The binder covers a helix near the N terminus of the target, the glycine-containing loop that follows it and a few residues from further along the chain. The target is a carboxymuconolactone decarboxylase-like domain-containing protein from Alphaproteobacteria, and the binder is a 119-residue nanobody. All structures and outcomes described here are computed predictions, and none comes from a binding measurement.

Target sequence: MTKDQTTKKAFETAAKLFGGDMPKTGAPKIFGEASFAHIYGEIWPRAGLDLKTRSLITVAALVATNKPEELAIHLKGALNMGWTQDQLAELMLHLSYYAGFPSGIEGAKVLADICRDGG

Starting nanobody: QVQLVESGGGLVQPGGSLRLSCAASGFTYRIDHMYWVRQAPGKGPEWLSHMNLRKGTIKYTDSVKGRFTISRDNAKNTLYLQMNSLKPDDTAVYYCVALIKEDGGEVYWGQGTQVTVSS

Backbone model:
Amino acid sequence: MTKDQTTKKAFETAAKLFGGDMPKTGAPKIFGEASFAHIYGEIWPRAGLDLKTRSLITVAALVATNKPEELAIHLKGALNMGWTQDQLAELMLHLSYYAGFPSGIEGAKVLADICRDGG
Amino acid sequence: QVQLVESGGGLVQPGGSLRLSCAASGFTYRIDHMYWVRQAPGKGPEWLSHMNLRKGTIKYTDSVKGRFTISRDNAKNTLYLQMNSLKPDDTAVYYCVALIKEDGGEVYWGQGTQVTVSS
Repeated sequence: MTKDQTTKKAFETAAKLFGGDMPKTGAPKIFGEASFAHIYGEIWPRAGLDLKTRSLITVAALVATNKPEELAIHLKGALNMGWTQDQLAELMLHLSYYAGFPSGIEGAKVLADICRDGG
Repeated sequence: QVQLVESGGGLVQPGGSLRLSCAASGFTYRIDHMYWVRQAPGKGPEWLSHMNLRKGTIKYTDSVKGRFTISRDNAKNTLYLQMNSLKPDDTAVYYCVALIKEDGGEVYWGQGTQVTVSS
């Protein structure tokens, strides 16, 4: 796949995952371009796990590693992929037992905030 | 057959305006999201604006906010991008992109229209 084909695929994948909530990057430009094309153009489209499953796994990792800005982006993606607010809240409770209650509670707070704002 | 056809590109001086059109035809399913994406020479694609056709919500990337306006004529099934206060940095090929969730999340691209902003 050419560089242009990979980048086009990355936009297609991100559009499917996020809809209109496409992430804005605050990272240096070089990280944004390099990581976007590879992760969304080559990794996310792999058939071994579907988009909805990959989305939930990504949310779990971001809760466990305490990345609330990226978590907000991917929670919007998970909702767009069809995970319900109740299912994502259940995930936060589950993760509290493996990643610690402060992480799970913070994840639940981020979920509540985005569901209140995006309604 | 499904088609997106962009038009309205051309050569314009800095500070000028152009209105791009995207005519959509041949769709069996309702379009869920429409986007304008541009690709400048030597750079990766950049999404510019998004319309959620079910909710009617509109979003813009920061670099075009306040200068570009997306709109739609439902009767003609046509998406528009009004571009004002054009800068040399806006020189690019502009693509119309459609996402349809109902047919498995298929993404359709137009052929692109060239916009050149130069003295």

Numbering runs sequentially along each chain and follows no antibody scheme. Initially, binder W47 and W109 lie against target F11, binder H33, Y35 and H50 meet the target's G19–G20 pair, and binder K59 and D62 form salt bridges with target D21 and K24, respectively. Each variant makes swaps in the reference, meaning the best nanobody so far.

Variant 1 combines Y to E at position 35, K to E at position 59 and L to M at position 99, and ranks far worse than the starting design. No reliable pose emerges. Plausibly, glutamate cannot replace the ring against target A15 and G19, and is repelled where lysine paired with target D21.

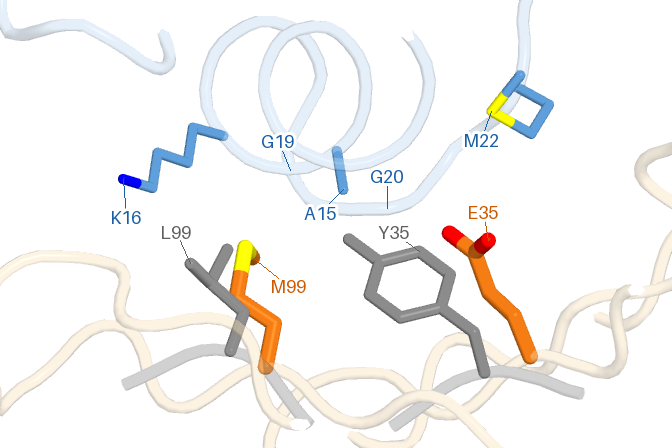
Y to E at position 35 and L to M at position 99 near target A15, K16 and G19, with old side chains gray, new ones orange and target residues blue. Dashes in these pictures mark polar contacts in a single prediction; a bond that most other predictions lack is treated as absent in the text.

Variant 2 carries H to L at position 33, H to T at position 50 and K to H at position 59. It outperforms the reference in silico, and all three swaps are carried forward. In CDR1, leucine keeps the contact with target G19. In CDR2, threonine adds a hydrogen bond to the backbone of target G20, while H59 trades the salt bridge for packing against target G20 and D21. Glycine leaves its backbone accessible, which may suit a short hydroxyl-bearing partner.

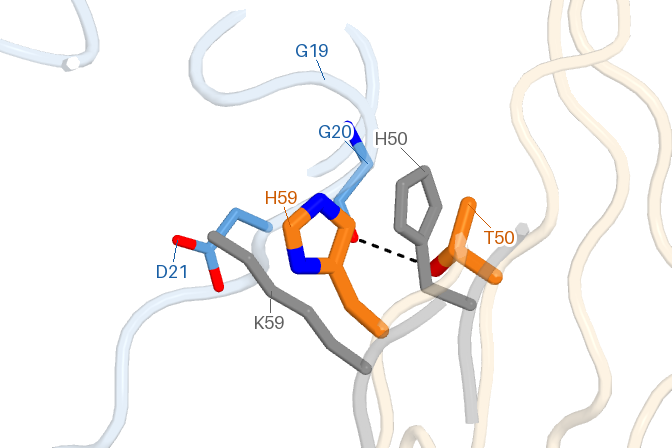
K to H at position 59 and H to T at position 50, beside target G19, G20 and D21.

In variant 3, Y to I at position 35 with V to L at position 107 is predicted to weaken binding. Tyrosine reached target F11, A15 and M22 and hydrogen-bonded to the G19 backbone, whereas isoleucine only grazes A15. Binder L107 still meets target E12 and K16, so the missing ring is the likelier cause.

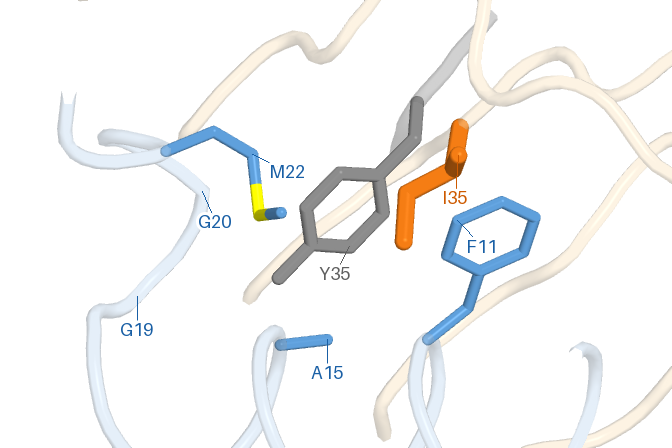
Y to I at position 35, with target F11, A15, G19 and M22.

Variant 4 pairs L to S at position 33 with V to L at position 107 and underperforms badly in silico. Serine scarcely reaches target G19, where leucine rested, and position 107 loses target K16. Binder Y35 and T50 also lose their hydrogen bonds to the glycine pair, for which a new salt bridge from binder K55 to target D21 apparently cannot compensate.

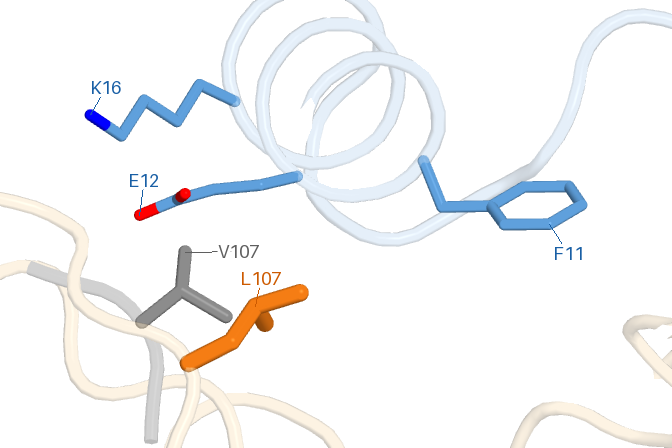
V to L at position 107, near target F11, E12 and K16.

With Y to G at position 35 and L to D at position 99, variant 5 ranks worse. Glycine keeps none of the tyrosine's contacts, the pose shifts, and binder V37 and W47 part from target F11 and M22, respectively. Aspartate stays against target K16, as leucine did, but shows no salt bridge.

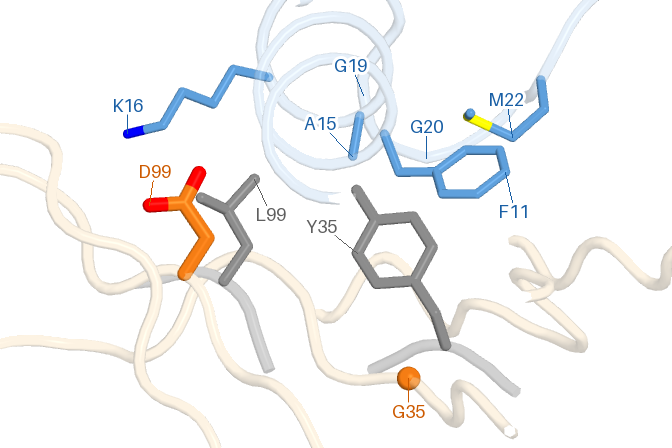
Y to G at position 35 and L to D at position 99, with target F11, A15 and K16.

Variant 6 introduces L to H at position 33, H to K at position 59 and K to M at position 101, which together are predicted to weaken binding. Lysine restores the salt bridge to target D21, and methionine only brushes the target. Binder H33 gains a hydrogen bond to the target G20 backbone while binder T50 loses its own, possibly a poor exchange.

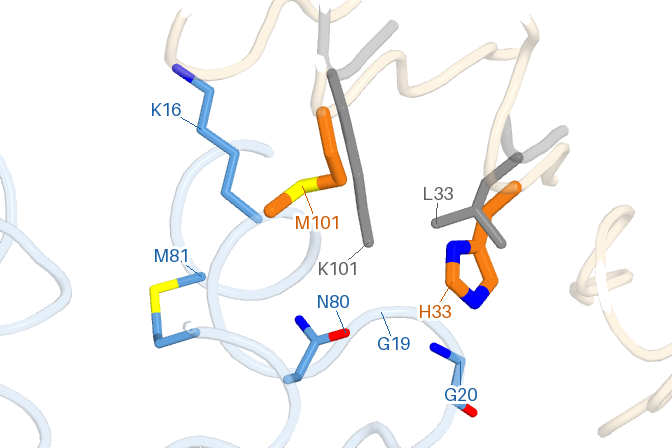
L to H at position 33 and K to M at position 101, with target G19, G20 and N80.

Variant 7, Y to D at position 35 plus T to Q at position 50, ranks far worse. The complex is too uncertain for its contacts to be read. Aspartate would bring charge to the nonpolar patch of target F11, A15 and M22, and glutamine may be too long to reproduce threonine's backbone hydrogen bond.

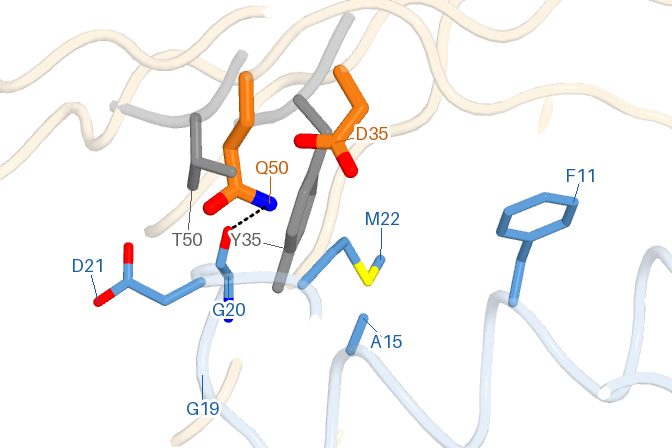
Y to D at position 35 and T to Q at position 50, near target F11, A15 and G20.

Variant 8 makes three swaps, Y to W at position 35, V to I at position 97 and V to L at position 107, and strongly underperforms in silico. It cannot be placed on the target with confidence. All three side chains grow at sites already touching the target helix around F11, E12 and K16, so crowding is a possible explanation.

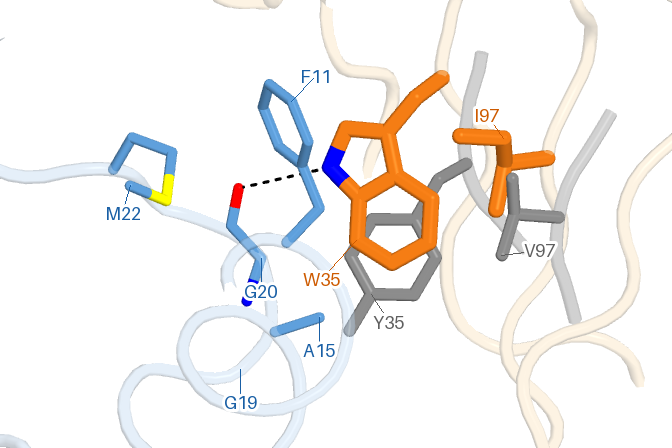
Y to W at position 35 and V to I at position 97, around target F11 and A15.

In variant 9, Y to F at position 35 and E to K at position 102 are predicted to strengthen binding, and this becomes the reference. Lacking the hydroxyl, the ring gives up its hydrogen bond to target G19 and retains only the A15 contact. Binder L33 now also reaches target A15, and binder Q39 and P45 engage target D4, although some packing on target F11 and K16 is lost. Neither residue at position 102 holds a steady contact, but the charge reversal may still contribute.

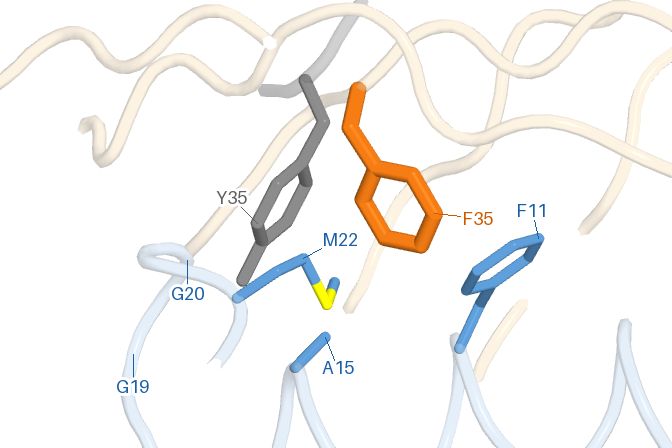
Y to F at position 35, with target F11, A15, G19 and M22.

Variant 10 applies L to H at position 33, F to Y at position 35 and H to K at position 59. It ranks far worse. Histidine and tyrosine hydrogen-bond to the target loop, but both leave target A15, lysine hardly reaches target D21, and binder T50 detaches from target G20. The new polar contacts seem a poor substitute for the previous fit.

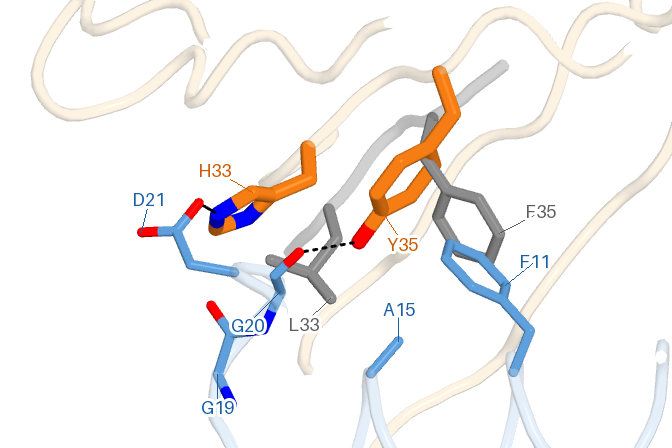
L to H at position 33 and F to Y at position 35, near target A15, G20 and D21.

T to H at position 50 and H to K at position 59, in variant 11, are predicted to weaken binding greatly. Histidine touches target G20 without threonine's backbone hydrogen bond, and binder L33 loses target A15 and G20. Lysine regains the salt bridge with target D21, which appears insufficient to offset the looser hold nearby.

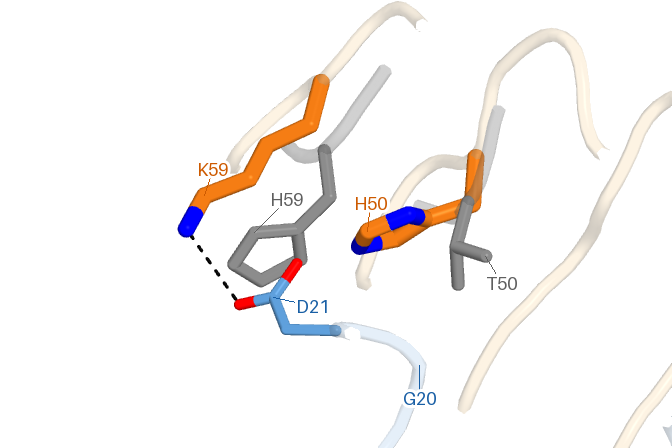
H to K at position 59 and T to H at position 50, beside target G20 and D21.

Variant 12 contains L to D at position 33 and N to L at position 52, and underperforms by a wide margin in silico. Aspartate bonds to the backbone of target G20 but abandons A15 and G19. Leucine cannot make asparagine's hydrogen bond to the target G19 backbone. This part of the target seems to prefer the nonpolar and polar groups in their previous places.

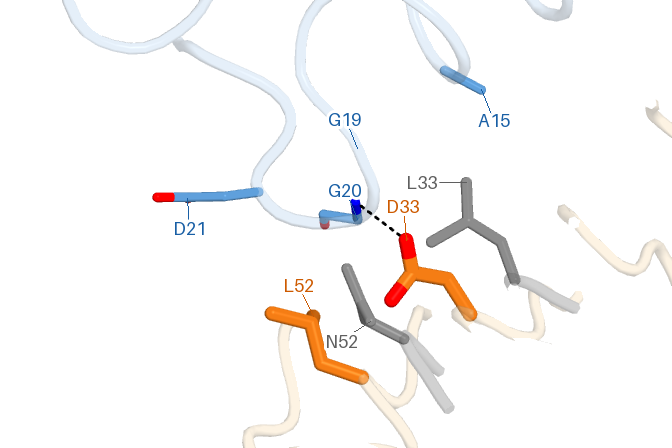
L to D at position 33 and N to L at position 52, with target A15, G19 and G20.

Variant 13 brings together L to V at position 33, F to W at position 35 and H to N at position 59, and ranks worse. The shorter valine only skims the target's glycine pair, and asparagine loses histidine's contacts with target G20 and D21. Tryptophan spans target F11, A15 and G20, but the pose shifts, perhaps to fit its bulk, and binder T50 loses its hydrogen bond.

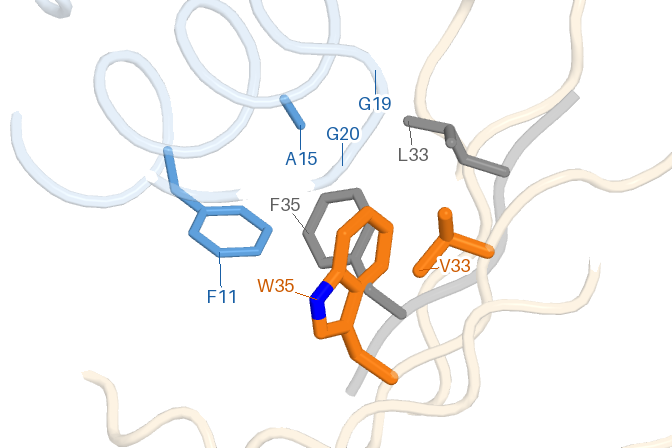
F to W at position 35 and L to V at position 33, near target F11, A15 and G20.

For variant 14, F to Y at position 35 with L to F at position 99, the prediction is much weaker binding. Binder F99 extends beyond target K16 onto A15 and the glycine pair, while binder residues 33 and 35 both leave A15 in a shifted pose. Tyrosine instead meets target F11 and the G20 backbone. The added ring may be displacing CDR1.

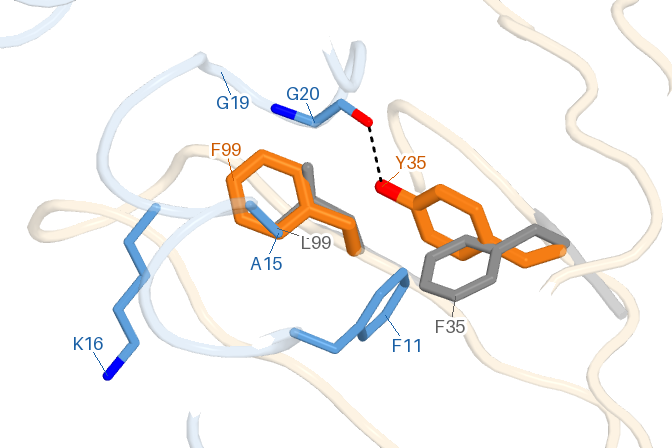
L to F at position 99 and F to Y at position 35 near target F11, A15 and K16, with the old binder laid onto the new pose.

Variant 15, with N to S at position 52 and L to V at position 99, ranks about level with the reference, which is retained. Serine loses the hydrogen bond to target G19, valine has only a light hold on target K16, and binder F35 gains target F11. Neither original side chain appears essential, although gains and losses could be cancelling.

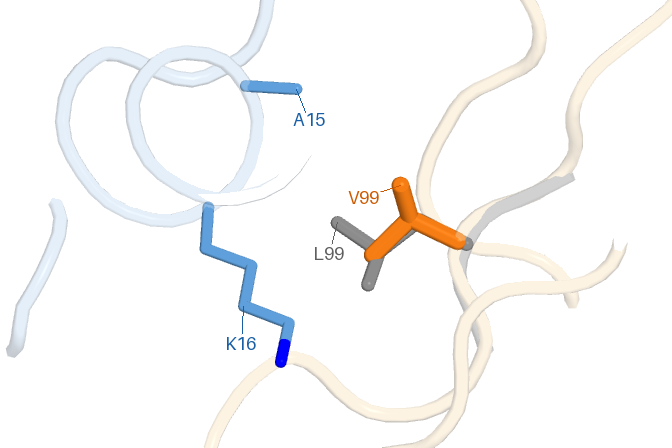
L to V at position 99, beside target A15 and K16.

Variant 16 combines L to H at position 33, T to H at position 50 and H to K at position 59, and ranks far worse. The pose moves, position 33 loses target A15, and the hydrogen bonds from binder positions 50 and 52 to the glycine backbone disappear. Again, the salt bridge to target D21 returns without rescuing the design.

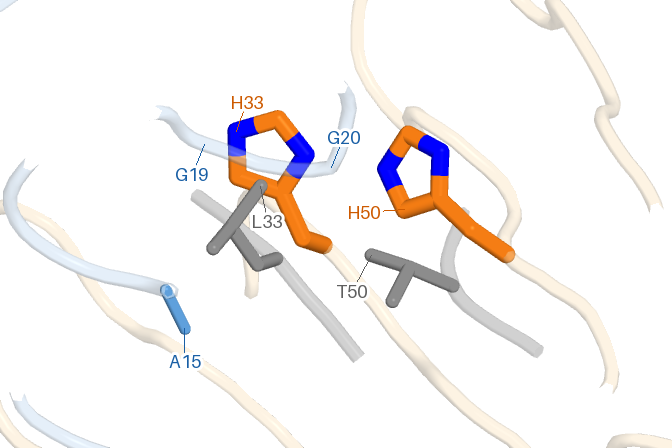
L to H at position 33 and T to H at position 50, with target A15, G19 and G20.

In variant 17, L to S at position 99 accompanies I to P at position 100. The design outperforms the reference in silico and replaces it. Both new residues touch target K16 only lightly, where leucine packed and isoleucine had no stable contact. However, the backbone of binder K102 gains a hydrogen bond to K16, and binder F35 reaches target F11. Proline's restricted backbone and a smaller neighbor may reshape CDR3 favorably, even though binder D103 approaches the like-charged target D50.

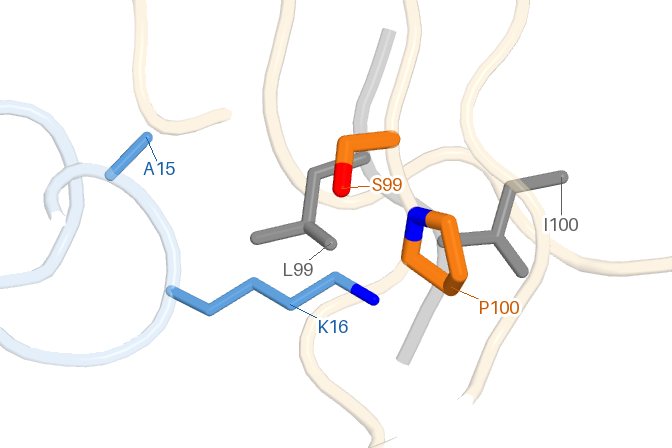
L to S at position 99 and I to P at position 100, beside target A15 and K16.

Variant 18 has P to Y at position 100 and V to Y at position 107, and is predicted to weaken binding sharply. Binder Y100 finds no lasting partner, while Y107 keeps valine's contact with target E12 and adds a hydrogen bond to its backbone. The bond from binder K102 to target K16 disappears, as does CDR1 packing on target A15 and G19, suggesting that two large rings disturb the fit.

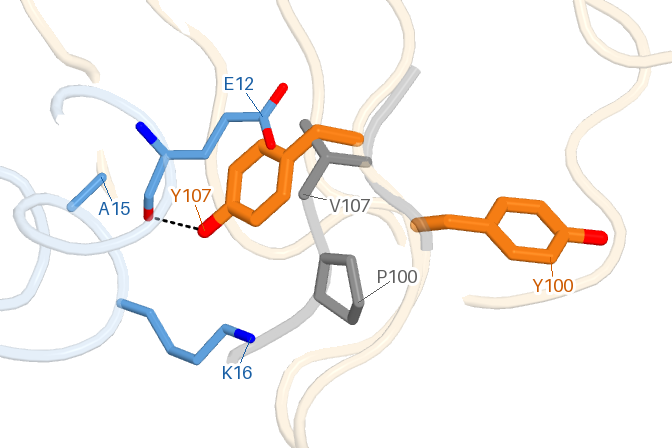
V to Y at position 107 and P to Y at position 100, near target E12, A15 and K16.

Variant 19, F to E at position 35 with T to I at position 50, ranks far worse. Glutamate makes only glancing contact with target F11 and A15, nonpolar partners that presumably suit the ring better. Isoleucine lies against target A15 and G20 but has no hydroxyl to bond with the backbone, and the link from binder K102 to target K16 is also lost.

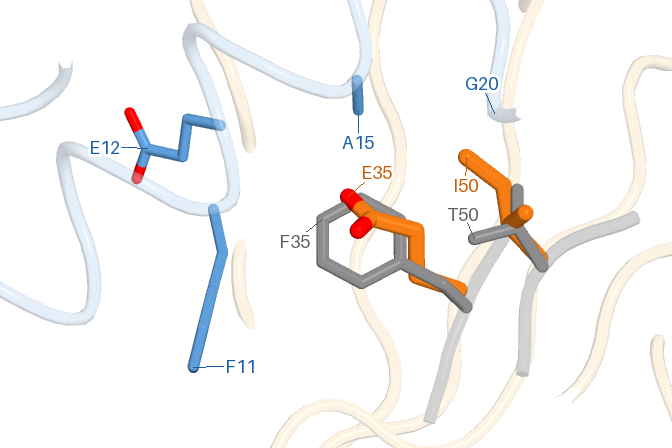
T to I at position 50 and F to E at position 35, with target F11, A15 and G20.

The best design overall is variant 17, which ranks far better than the start and has a confidently predicted interface. It accumulates L33, F35, T50, H59, S99, P100 and K102.

Final nanobody: QVQLVESGGGLVQPGGSLRLSCAASGFTYRIDLMFWVRQAPGKGPEWLSTMNLRKGTIHYTDSVKGRFTISRDNAKNTLYLQMNSLKPDDTAVYYCVASPKKDGGEVYWGQGTQVTVSS

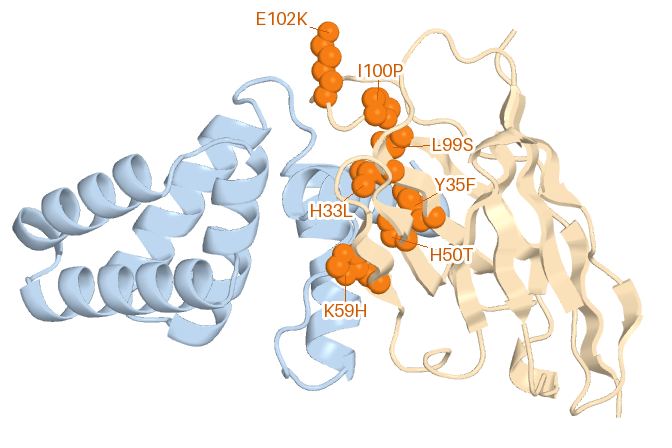
The whole final complex, with the target pale blue, the binder pale orange and side chains that differ from the start as orange spheres.

The predictions favor a binder that covers the target's F11, A15 and M22 with nonpolar side chains: leucine at position 33 and phenylalanine at 35, supported by framework V37 and W47. At the target's glycine pair they favor small hydrogen-bonding partners, especially threonine at 50, with histidine alongside at 59, while asparagine at 52 seems more replaceable. In CDR3, serine at 99 with proline at 100 accompanies backbone hydrogen bonding to target K16. Binder Q39, D62 and W109 supply polar links to target D4, K24 and E12, respectively. Because every variant carries several swaps, these preferences are inferred from combinations.

The predictions disfavor combinations that put an acid, a ringless side chain or tryptophan at position 35, a polar residue at 33, larger replacements for threonine at 50, or added bulk at 99, 100 and 107. They also argue against restoring the salt bridge to target D21 at the expense of a close fit to the neighboring glycine backbone.